Antibody substitutions at a strand and helix surface of PqqD

The binder covers a surface of Streptomyces PqqD, a pyrroloquinoline quinone biosynthesis protein, where a strand lies beside an acidic helix with hydrophobic side chains between them. Computation supplies every structure here and every judgment of whether binding rises, falls or holds; nothing is measured.

Target sequence: MTAASVGPSDVPRRSLGFRVRQVGSGLVIGFRDQALELSGSAELIYRCVDGHRTVEAVAAVVAAEYGINQAQAVADAAEFIGELAALGILTIQDV

Starting antibody Fv: VH: QVQLVQSGAEVKKPGSSVKVSCEASGVTFSDYTISWVRQAPGQGLEWMGGIKLSDGTTNYAQKFQGRVTITADGLTSTVYMELSRLRSEDTAVYFCARSRNFFTNTKNIFDIWGQGTMVTVSA VL: DIQMTQSPSSLSASVGDRVTITCRASQSISKYLNWYQQKPGKAPSLLIFSASILQSGVPSRFSGSGSGTDFTLTISSLQPEDFATYYCQQSYSIPWTFGQGTKVEIK

Backbone model:
Amino acid sequence: MTAASVGPSDVPRRSLGFRVRQVGSGLVIGFRDQALELSGSAELIYRCVDGHRTVEAVAAVVAAEYGINQAQAVADAAEFIGELAALGILTIQDV
Amino acid sequence: QVQLVQSGAEVKKPGSSVKVSCEASGVTFSDYTISWVRQAPGQGLEWMGGIKLSDGTTNYAQKFQGRVTITADGLTSTVYMELSRLRSEDTAVYFCARSRNFFTNTKNIFDIWGQGTMVTVSA
Amino acid sequence: DIQMTQSPSSLSASVGDRVTITCRASQSISKYLNWYQQKPGKAPSLLIFSASILQSGVPSRFSGSGSGTDFTLTISSLQPEDFATYYCQQSYSIPWTFGQGTKVEIK
């Protein structure tokens, strides 16, 4: 498990072996013996991670949806993606 | 890298008030809560209250209701805690701490802490 | 208020020892329990959240377990930098309460 310093040009992807379920209007990630329920902005970030978008591209979607500036959206996305990468739920591609 | 930087140490007389600031430096998540936690000398940690930055919602521990006021300046990302009618028992280090809202079922974790502000109350 | 009781209040240990600290809640808090480390003169730092999830950058020798009322922090092989006071904290309901702390000392 790697503590990730995540930048705008990094390309995250979803790691294999994690179950994701829709519960009501939100997403839940199965992680070991518990469920991590995503908040609204975290859910959007997670849904935008497709193995092709950079962090900056993910942030652009978030900025548009929440009406916030791009720099704040990059900070939000990088911090959340970094957290999930540290847990092994996401992986930062080396390209 | 996000840091919480607090105002400097204070020496106060009983009956007065103190106002401590906590400023976030660096770019930080847009929806977070800043809490205040104090630690009397040789004692454990005590949560006093907090403020959600996105909407200004405050919550206070019942023990401090009526004496503590937490406010925020969203433009400067600075949070203030004011404690009134000070007593010698209020002598403590006062910390601000951030909690992030990534997960709705693990909230209110304090992932970043300020350096602490010593407040001494003596005649 | 939910009372959090840690055991032991202090312990002495040698580098390389396995250390176990327990935390008991006065009512069920599910997995809403966090662990912090505090060194003298410093702010606390987050070690573990949601009972068992390591905070980013925390060494793998730290682990947490438990659910409901009984929780455990384990340090599998104590290092010199681990001599500190450890606090549990519940994040189930306001007010957010802490255990009284467990001081881990060198011996």

Binder residues are marked HC (heavy chain) or LC (light chain) and numbered sequentially along each chain. Unmarked residues belong to the target. The starting design is the current lead until a variant replaces it.

Problem: What do HC S99V, HC N101P and HC T104K do in CDR-H3?

Solution: The variant is far inferior by the score. Of the original residues, only HC T104 has a steady contact, hydrogen bonding to E37. No reliable pose emerges; proline may distort the loop, but its effect is not isolated.

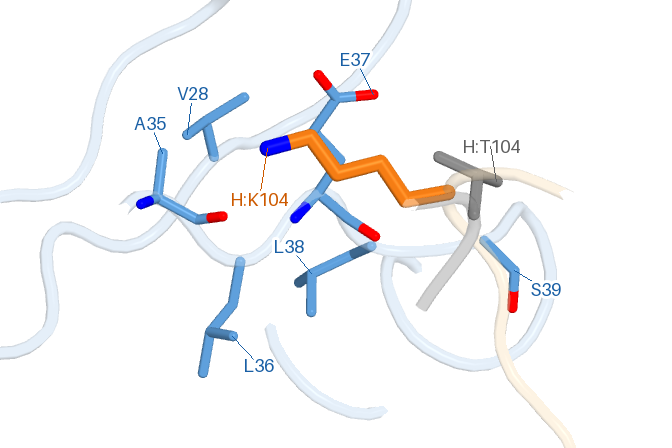
HC T104K is overlaid on the earlier pose near target E37, with the old side chain gray, the new orange and target residues blue. Here and below, any dashes link polar atoms that lie close in one sampled model; the text follows the consensus of the predictions, so the two can differ.

Problem: How do HC R100S, HC T104I and HC T106W fare?

Solution: By the score, they are far inferior. Isoleucine lacks the hydroxyl that HC T104 offers E37, and tryptophan adds bulk where HC T106 grazes L36. Either could hurt, but the new contacts are uncertain.

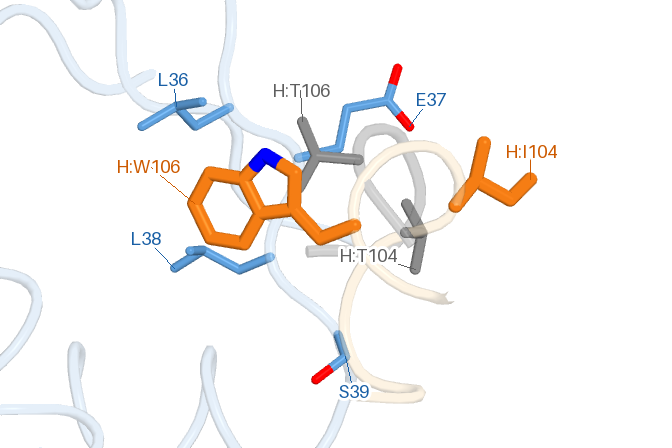
HC T104I and HC T106W are overlaid on the earlier pose beside target L36 and E37.

Problem: What follows from HC F29W, HC F102W and LC S56A?

Solution: The score is comparable, and the current lead stays. HC W102 packs against E79, F80 and E83 as phenylalanine does, suggesting room for either ring. HC 29 shifts from brushing Q72 to resting on I68, while LC 56 remains peripheral.

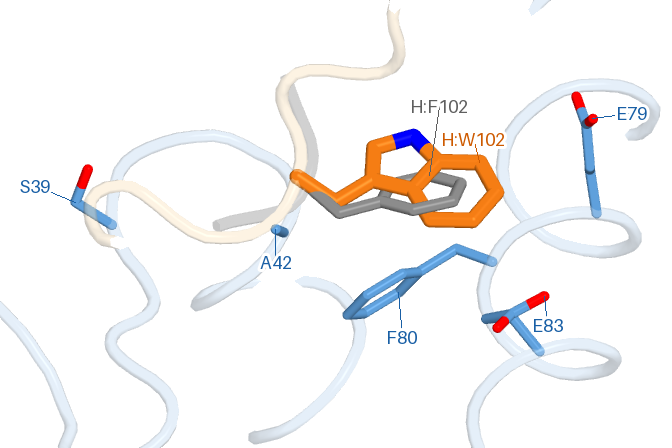
HC F102W is shown with target E79, F80 and E83.

Problem: How do HC Y32A, HC T104K and HC D111N compare?

Solution: This variant is superior by the score and becomes the current lead. HC K104 keeps the backbone hydrogen bond to E37, adds a salt bridge to it and lies along E37, L38 and S39. HC N111 replaces a negative charge near E79 with a hydrogen bond. HC 32 has no steady contact either way. A more positive binder plausibly suits this acidic surface, though no single substitution can be credited.

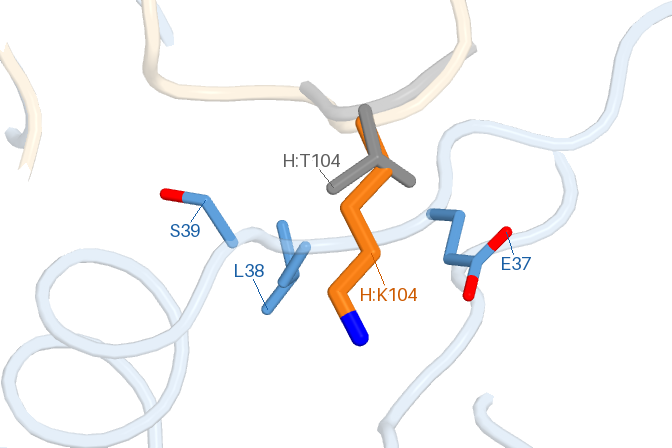
HC T104K is shown beside target E37, L38 and S39.

Problem: What happens with HC R100Y, LC S50R and LC I53M?

Solution: The result is far inferior by the score. In the current lead, HC R100 forms a salt bridge with E83, LC S50 hydrogen bonds to Q34, and LC I53 rests on F31 and Q34. Any of these may be disrupted, as the variant cannot be placed reliably.

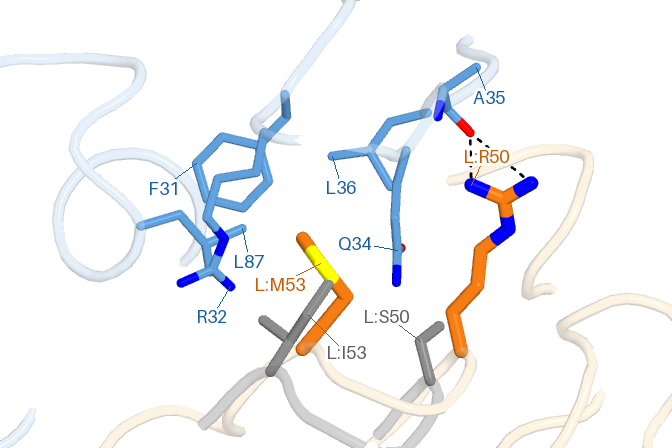
LC I53M and LC S50R appear with target F31, Q34 and L36.

Problem: What do HC F103Y and HC N111I change?

Solution: They are about level by the score and are not kept. HC Y103 gains a hydrogen bond to E83 but loses packing against E37 and L84, while HC I111 gives up the hydrogen bond to E79. The effects may cancel.

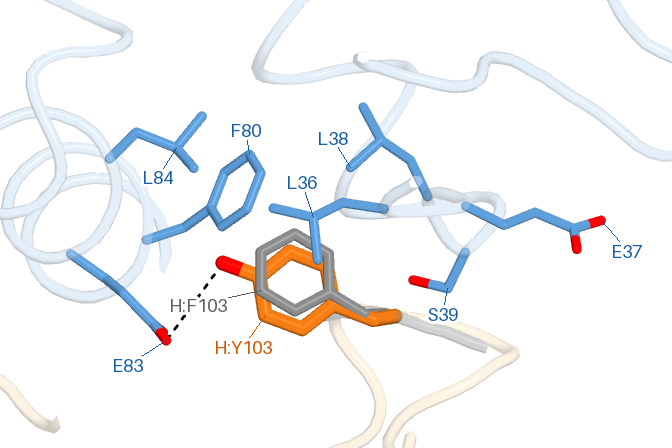
HC F103Y appears among target L36, L38, F80 and E83.

Problem: How do HC I109V and HC F110L fare?

Solution: Superior by the score, both enter the current lead. Neither position contacts the target steadily, before or after, although LC I53 gains packing against L36. Smaller side chains may let CDR-H3 settle differently; direct contacts do not explain the gain.

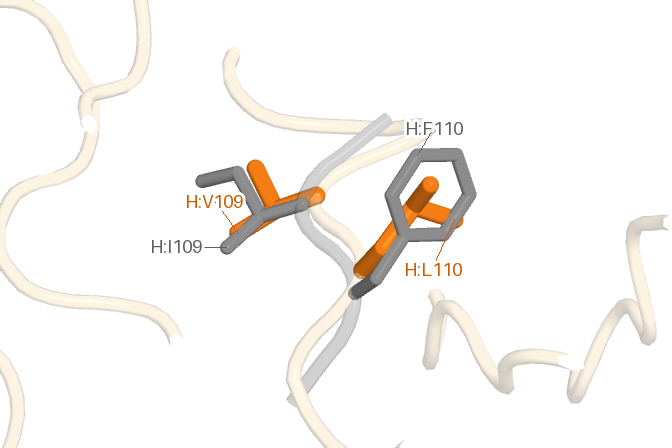
HC I109V and HC F110L are shown with no target residue close enough to draw.

Problem: What comes of HC F29Y, HC R98G and LC S50V?

Solution: The variant is far inferior by the score. Glycine cannot keep the HC R98 salt bridge to E79, and valine lacks the LC S50 hydroxyl beside Q34. HC F29 only brushes Q72. Without a dependable pose, the polar losses are merely likely causes.

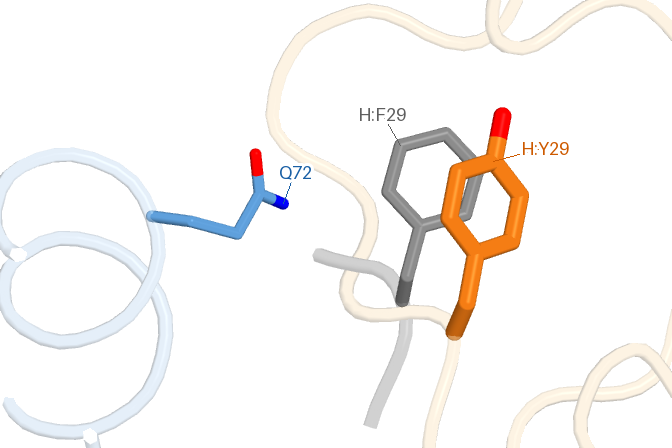
HC F29Y is shown near target Q72.

Problem: Where do HC T28N and HC N111K leave the design?

Solution: They leave it inferior by the score. HC K111 turns glancing contacts into salt bridges with E79 and E83. HC 28, however, trades packing against A75 and D76 and a hydrogen bond to D76 for one to E79. Extra charge pairs evidently guarantee no gain.

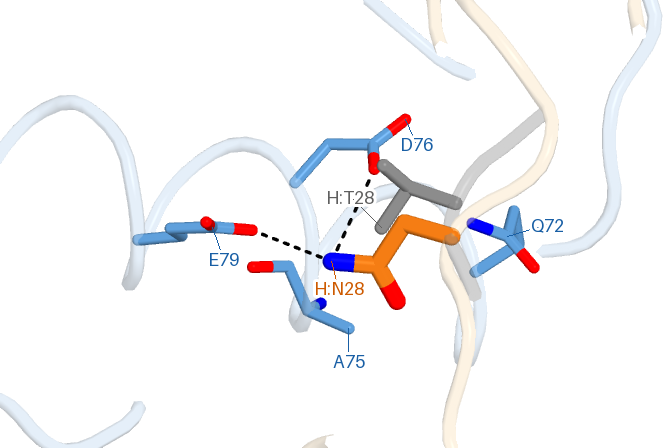
HC T28N appears with target A75, D76 and E79.

Problem: What results from HC K104T, HC V109I and HC L110F?

Solution: These reversions are far inferior by the score. HC T104 still bonds to E37 but lacks lysine's packing along E37 through S39, and HC F102 loses its backbone bonds to S39 and its contact with A42. HC 109 and HC 110 still make no steady contact, so the three positions may jointly shape the loop.

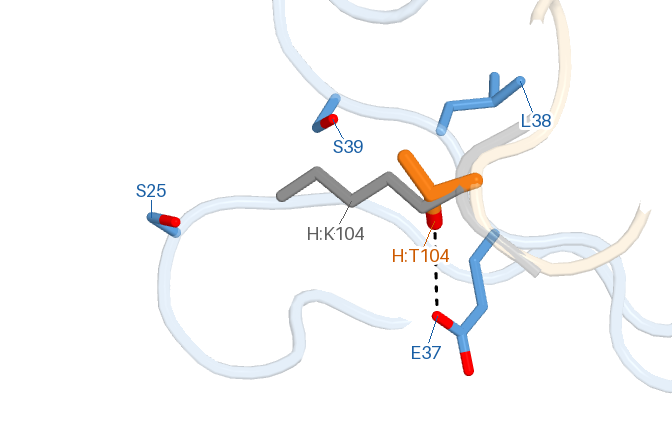
HC K104T is shown beside target E37, L38 and S39.

Problem: How do HC F102R and HC F103L compare?

Solution: By the score, the pair is far inferior. HC R102 gains a salt bridge to D76 and a hydrogen bond to S41, but HC L103 reaches only L38 and F80, losing L36 and L84. The new polar contacts seem a poor exchange for aromatic packing.

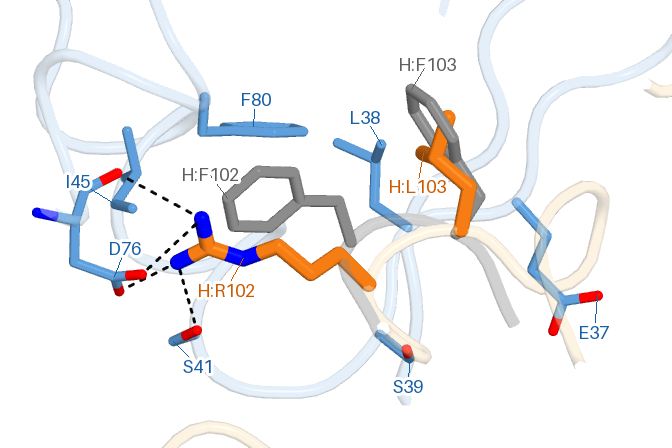
HC F102R and HC F103L appear with target L38, S41, D76 and F80.

Problem: What do HC D31N, HC N101H and HC N111Y do?

Solution: They prove inferior by the score. HC 31 loses its hydrogen bond to S41, and HC 111 its light contact with E79 and E83. HC H101 retains the backbone bond to S39, so the other two are likelier causes, though packing against A42 and L87 also disappears elsewhere.

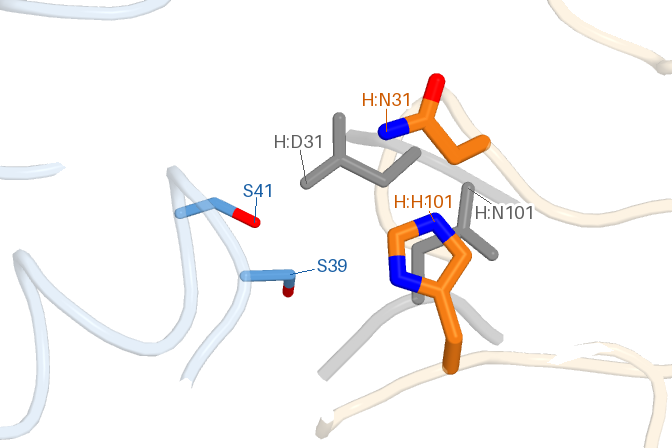
HC N101H and HC D31N are shown with target S39 and S41.

Problem: What follows from HC N101L, HC F102V and HC F103W?

Solution: This variant is far inferior by the score. The original trio bonds to S39 and covers the hydrophobic patch around F80. Shrinking one ring-bearing residue while enlarging its neighbor may spoil the fit, but the new arrangement is unresolved.

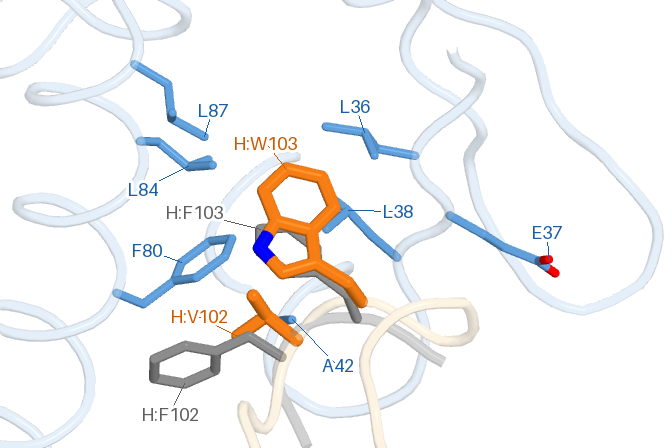
HC F103W and HC F102V appear among target L36, L38, F80 and L84.

Problem: How do HC R98H, HC K104L and LC S50T fare?

Solution: They are far inferior by the score. Two positive charges disappear beside E79 and E37, and a methyl group is added where LC S50 bonds to Q34. Charge loss is a plausible cause, with no trustworthy pose to confirm it.

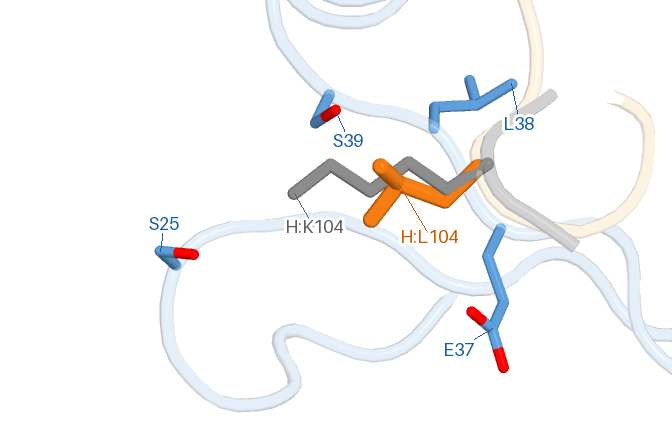
HC K104L is shown near target E37, L38 and S39.

Problem: What happens with HC T28S and HC R100L?

Solution: The pair comes out far inferior by the score. HC L100 has no steady contact, whereas arginine forms salt bridges with E79 and E83. HC S28 only skims D76, where threonine packs and hydrogen bonds. Both changes probably loosen the modelled hold on the helix.

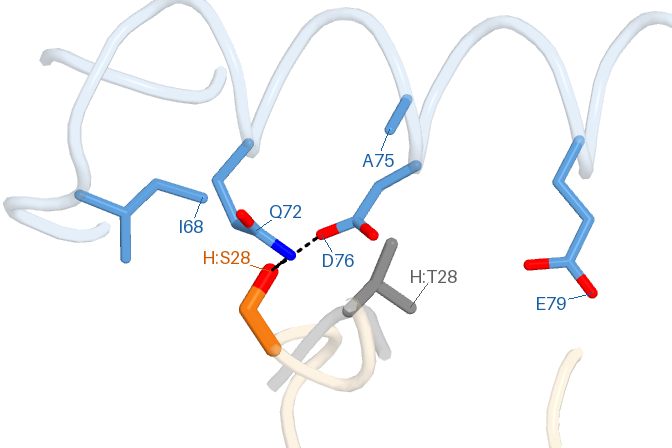
HC T28S appears with target I68, Q72 and D76.

Problem: What if HC T28S accompanies HC R98H and LC S56D?

Solution: By the score, this too is far inferior. Histidine probably forfeits the E79 salt bridge, serine may weaken packing against A75 and D76, and aspartate adds negative charge near A86 on the acidic helix. The pose is too uncertain to separate these effects.

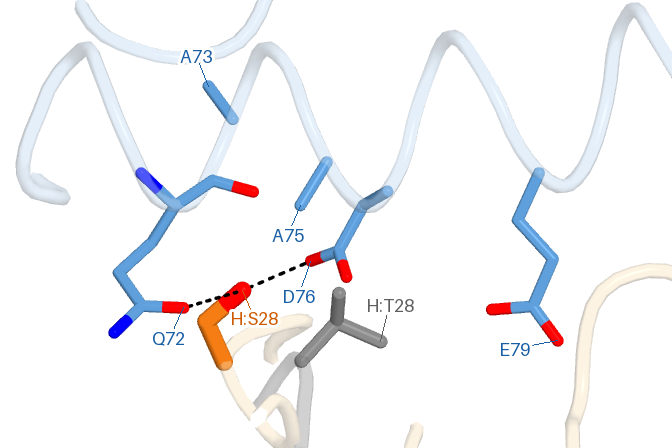
HC T28S is shown with target A75, D76 and E79.

Problem: What comes of HC D31T, LC I53Y and LC S56F?

Solution: The outcome is far inferior by the score. The HC D31 bond to S41 is at risk, and larger rings may crowd the spots where LC I53 meets F31, Q34, L36 and L87 and LC S56 grazes A86. No convincing pose is found.

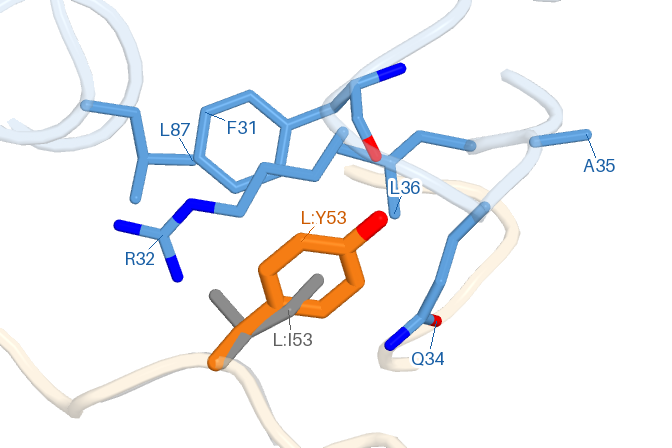
LC I53Y is overlaid on the earlier pose near target F31, Q34, L36 and L87.

Problem: How do HC S99V, HC T106L and LC W96T compare?

Solution: The variant is superior by the score and becomes the current lead. HC L106 newly brushes L36, while the other two positions have no steady contact before or after. Elsewhere, HC F102 loses A42 and LC I53 loses L36, so the contacts leave this gain unexplained.

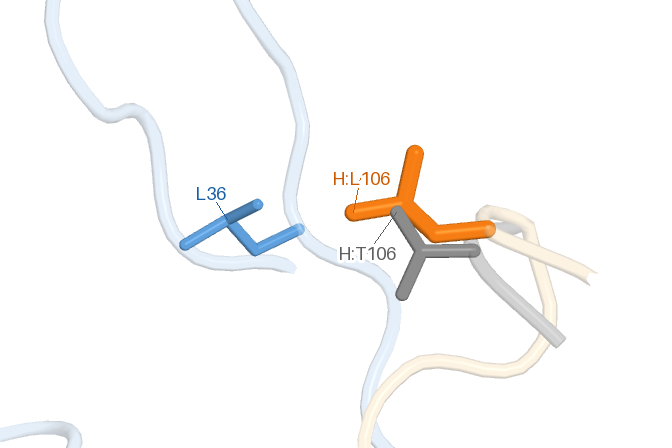
HC T106L is shown beside target L36.

This is the best design overall, far superior to the start by the score and with a confidently predicted interface. It carries HC Y32A, HC S99V, HC T104K, HC T106L, HC I109V, HC F110L, HC D111N and LC W96T.

Final sequence: VH: QVQLVQSGAEVKKPGSSVKVSCEASGVTFSDATISWVRQAPGQGLEWMGGIKLSDGTTNYAQKFQGRVTITADGLTSTVYMELSRLRSEDTAVYFCARVRNFFKNLKNVLNIWGQGTMVTVSA VL: DIQMTQSPSSLSASVGDRVTITCRASQSISKYLNWYQQKPGKAPSLLIFSASILQSGVPSRFSGSGSGTDFTLTISSLQPEDFATYYCQQSYSIPTTFGQGTKVEIK

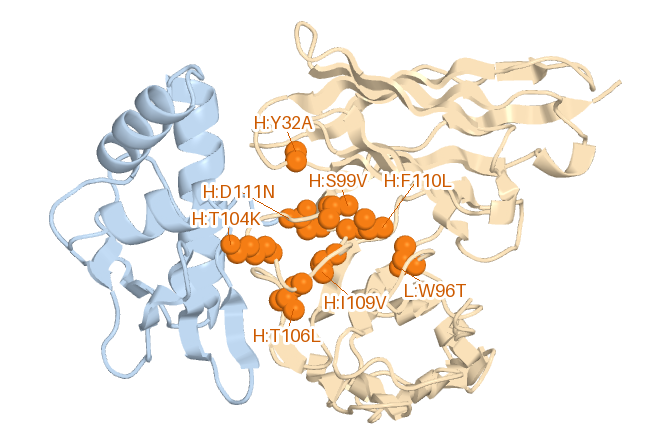
The whole final complex shows the target in pale blue, the binder in pale orange and side chains that differ from the start as orange spheres.

The predictions favor a CDR-H3 whose backbone pairs with E37 and S39 while aromatic rings at HC 102 and HC 103 cover L36, L38, F80 and L84. Phenylalanine suits both positions, and tryptophan at HC 102 or tyrosine at HC 103 appears tolerated. Around this core, they favor arginines at HC 98 and HC 100 facing E79 and E83, lysine at HC 104 along E37, neutral asparagine at HC 111, and smaller hydrophobic residues at HC 109 and HC 110. At the edges, HC D31 bonds to S41, LC K31 pairs with D33, and small polar LC S50 and aliphatic LC I53 meet Q34.

Because substitutions come in groups, the cautions are inferences. The predictions disfavor removing either arginine, replacing the central rings with nonaromatic side chains, and enlarging LC 50 or LC 53. Proline at HC 101 is also suspect, since both of its companion substitutions appear in the best design.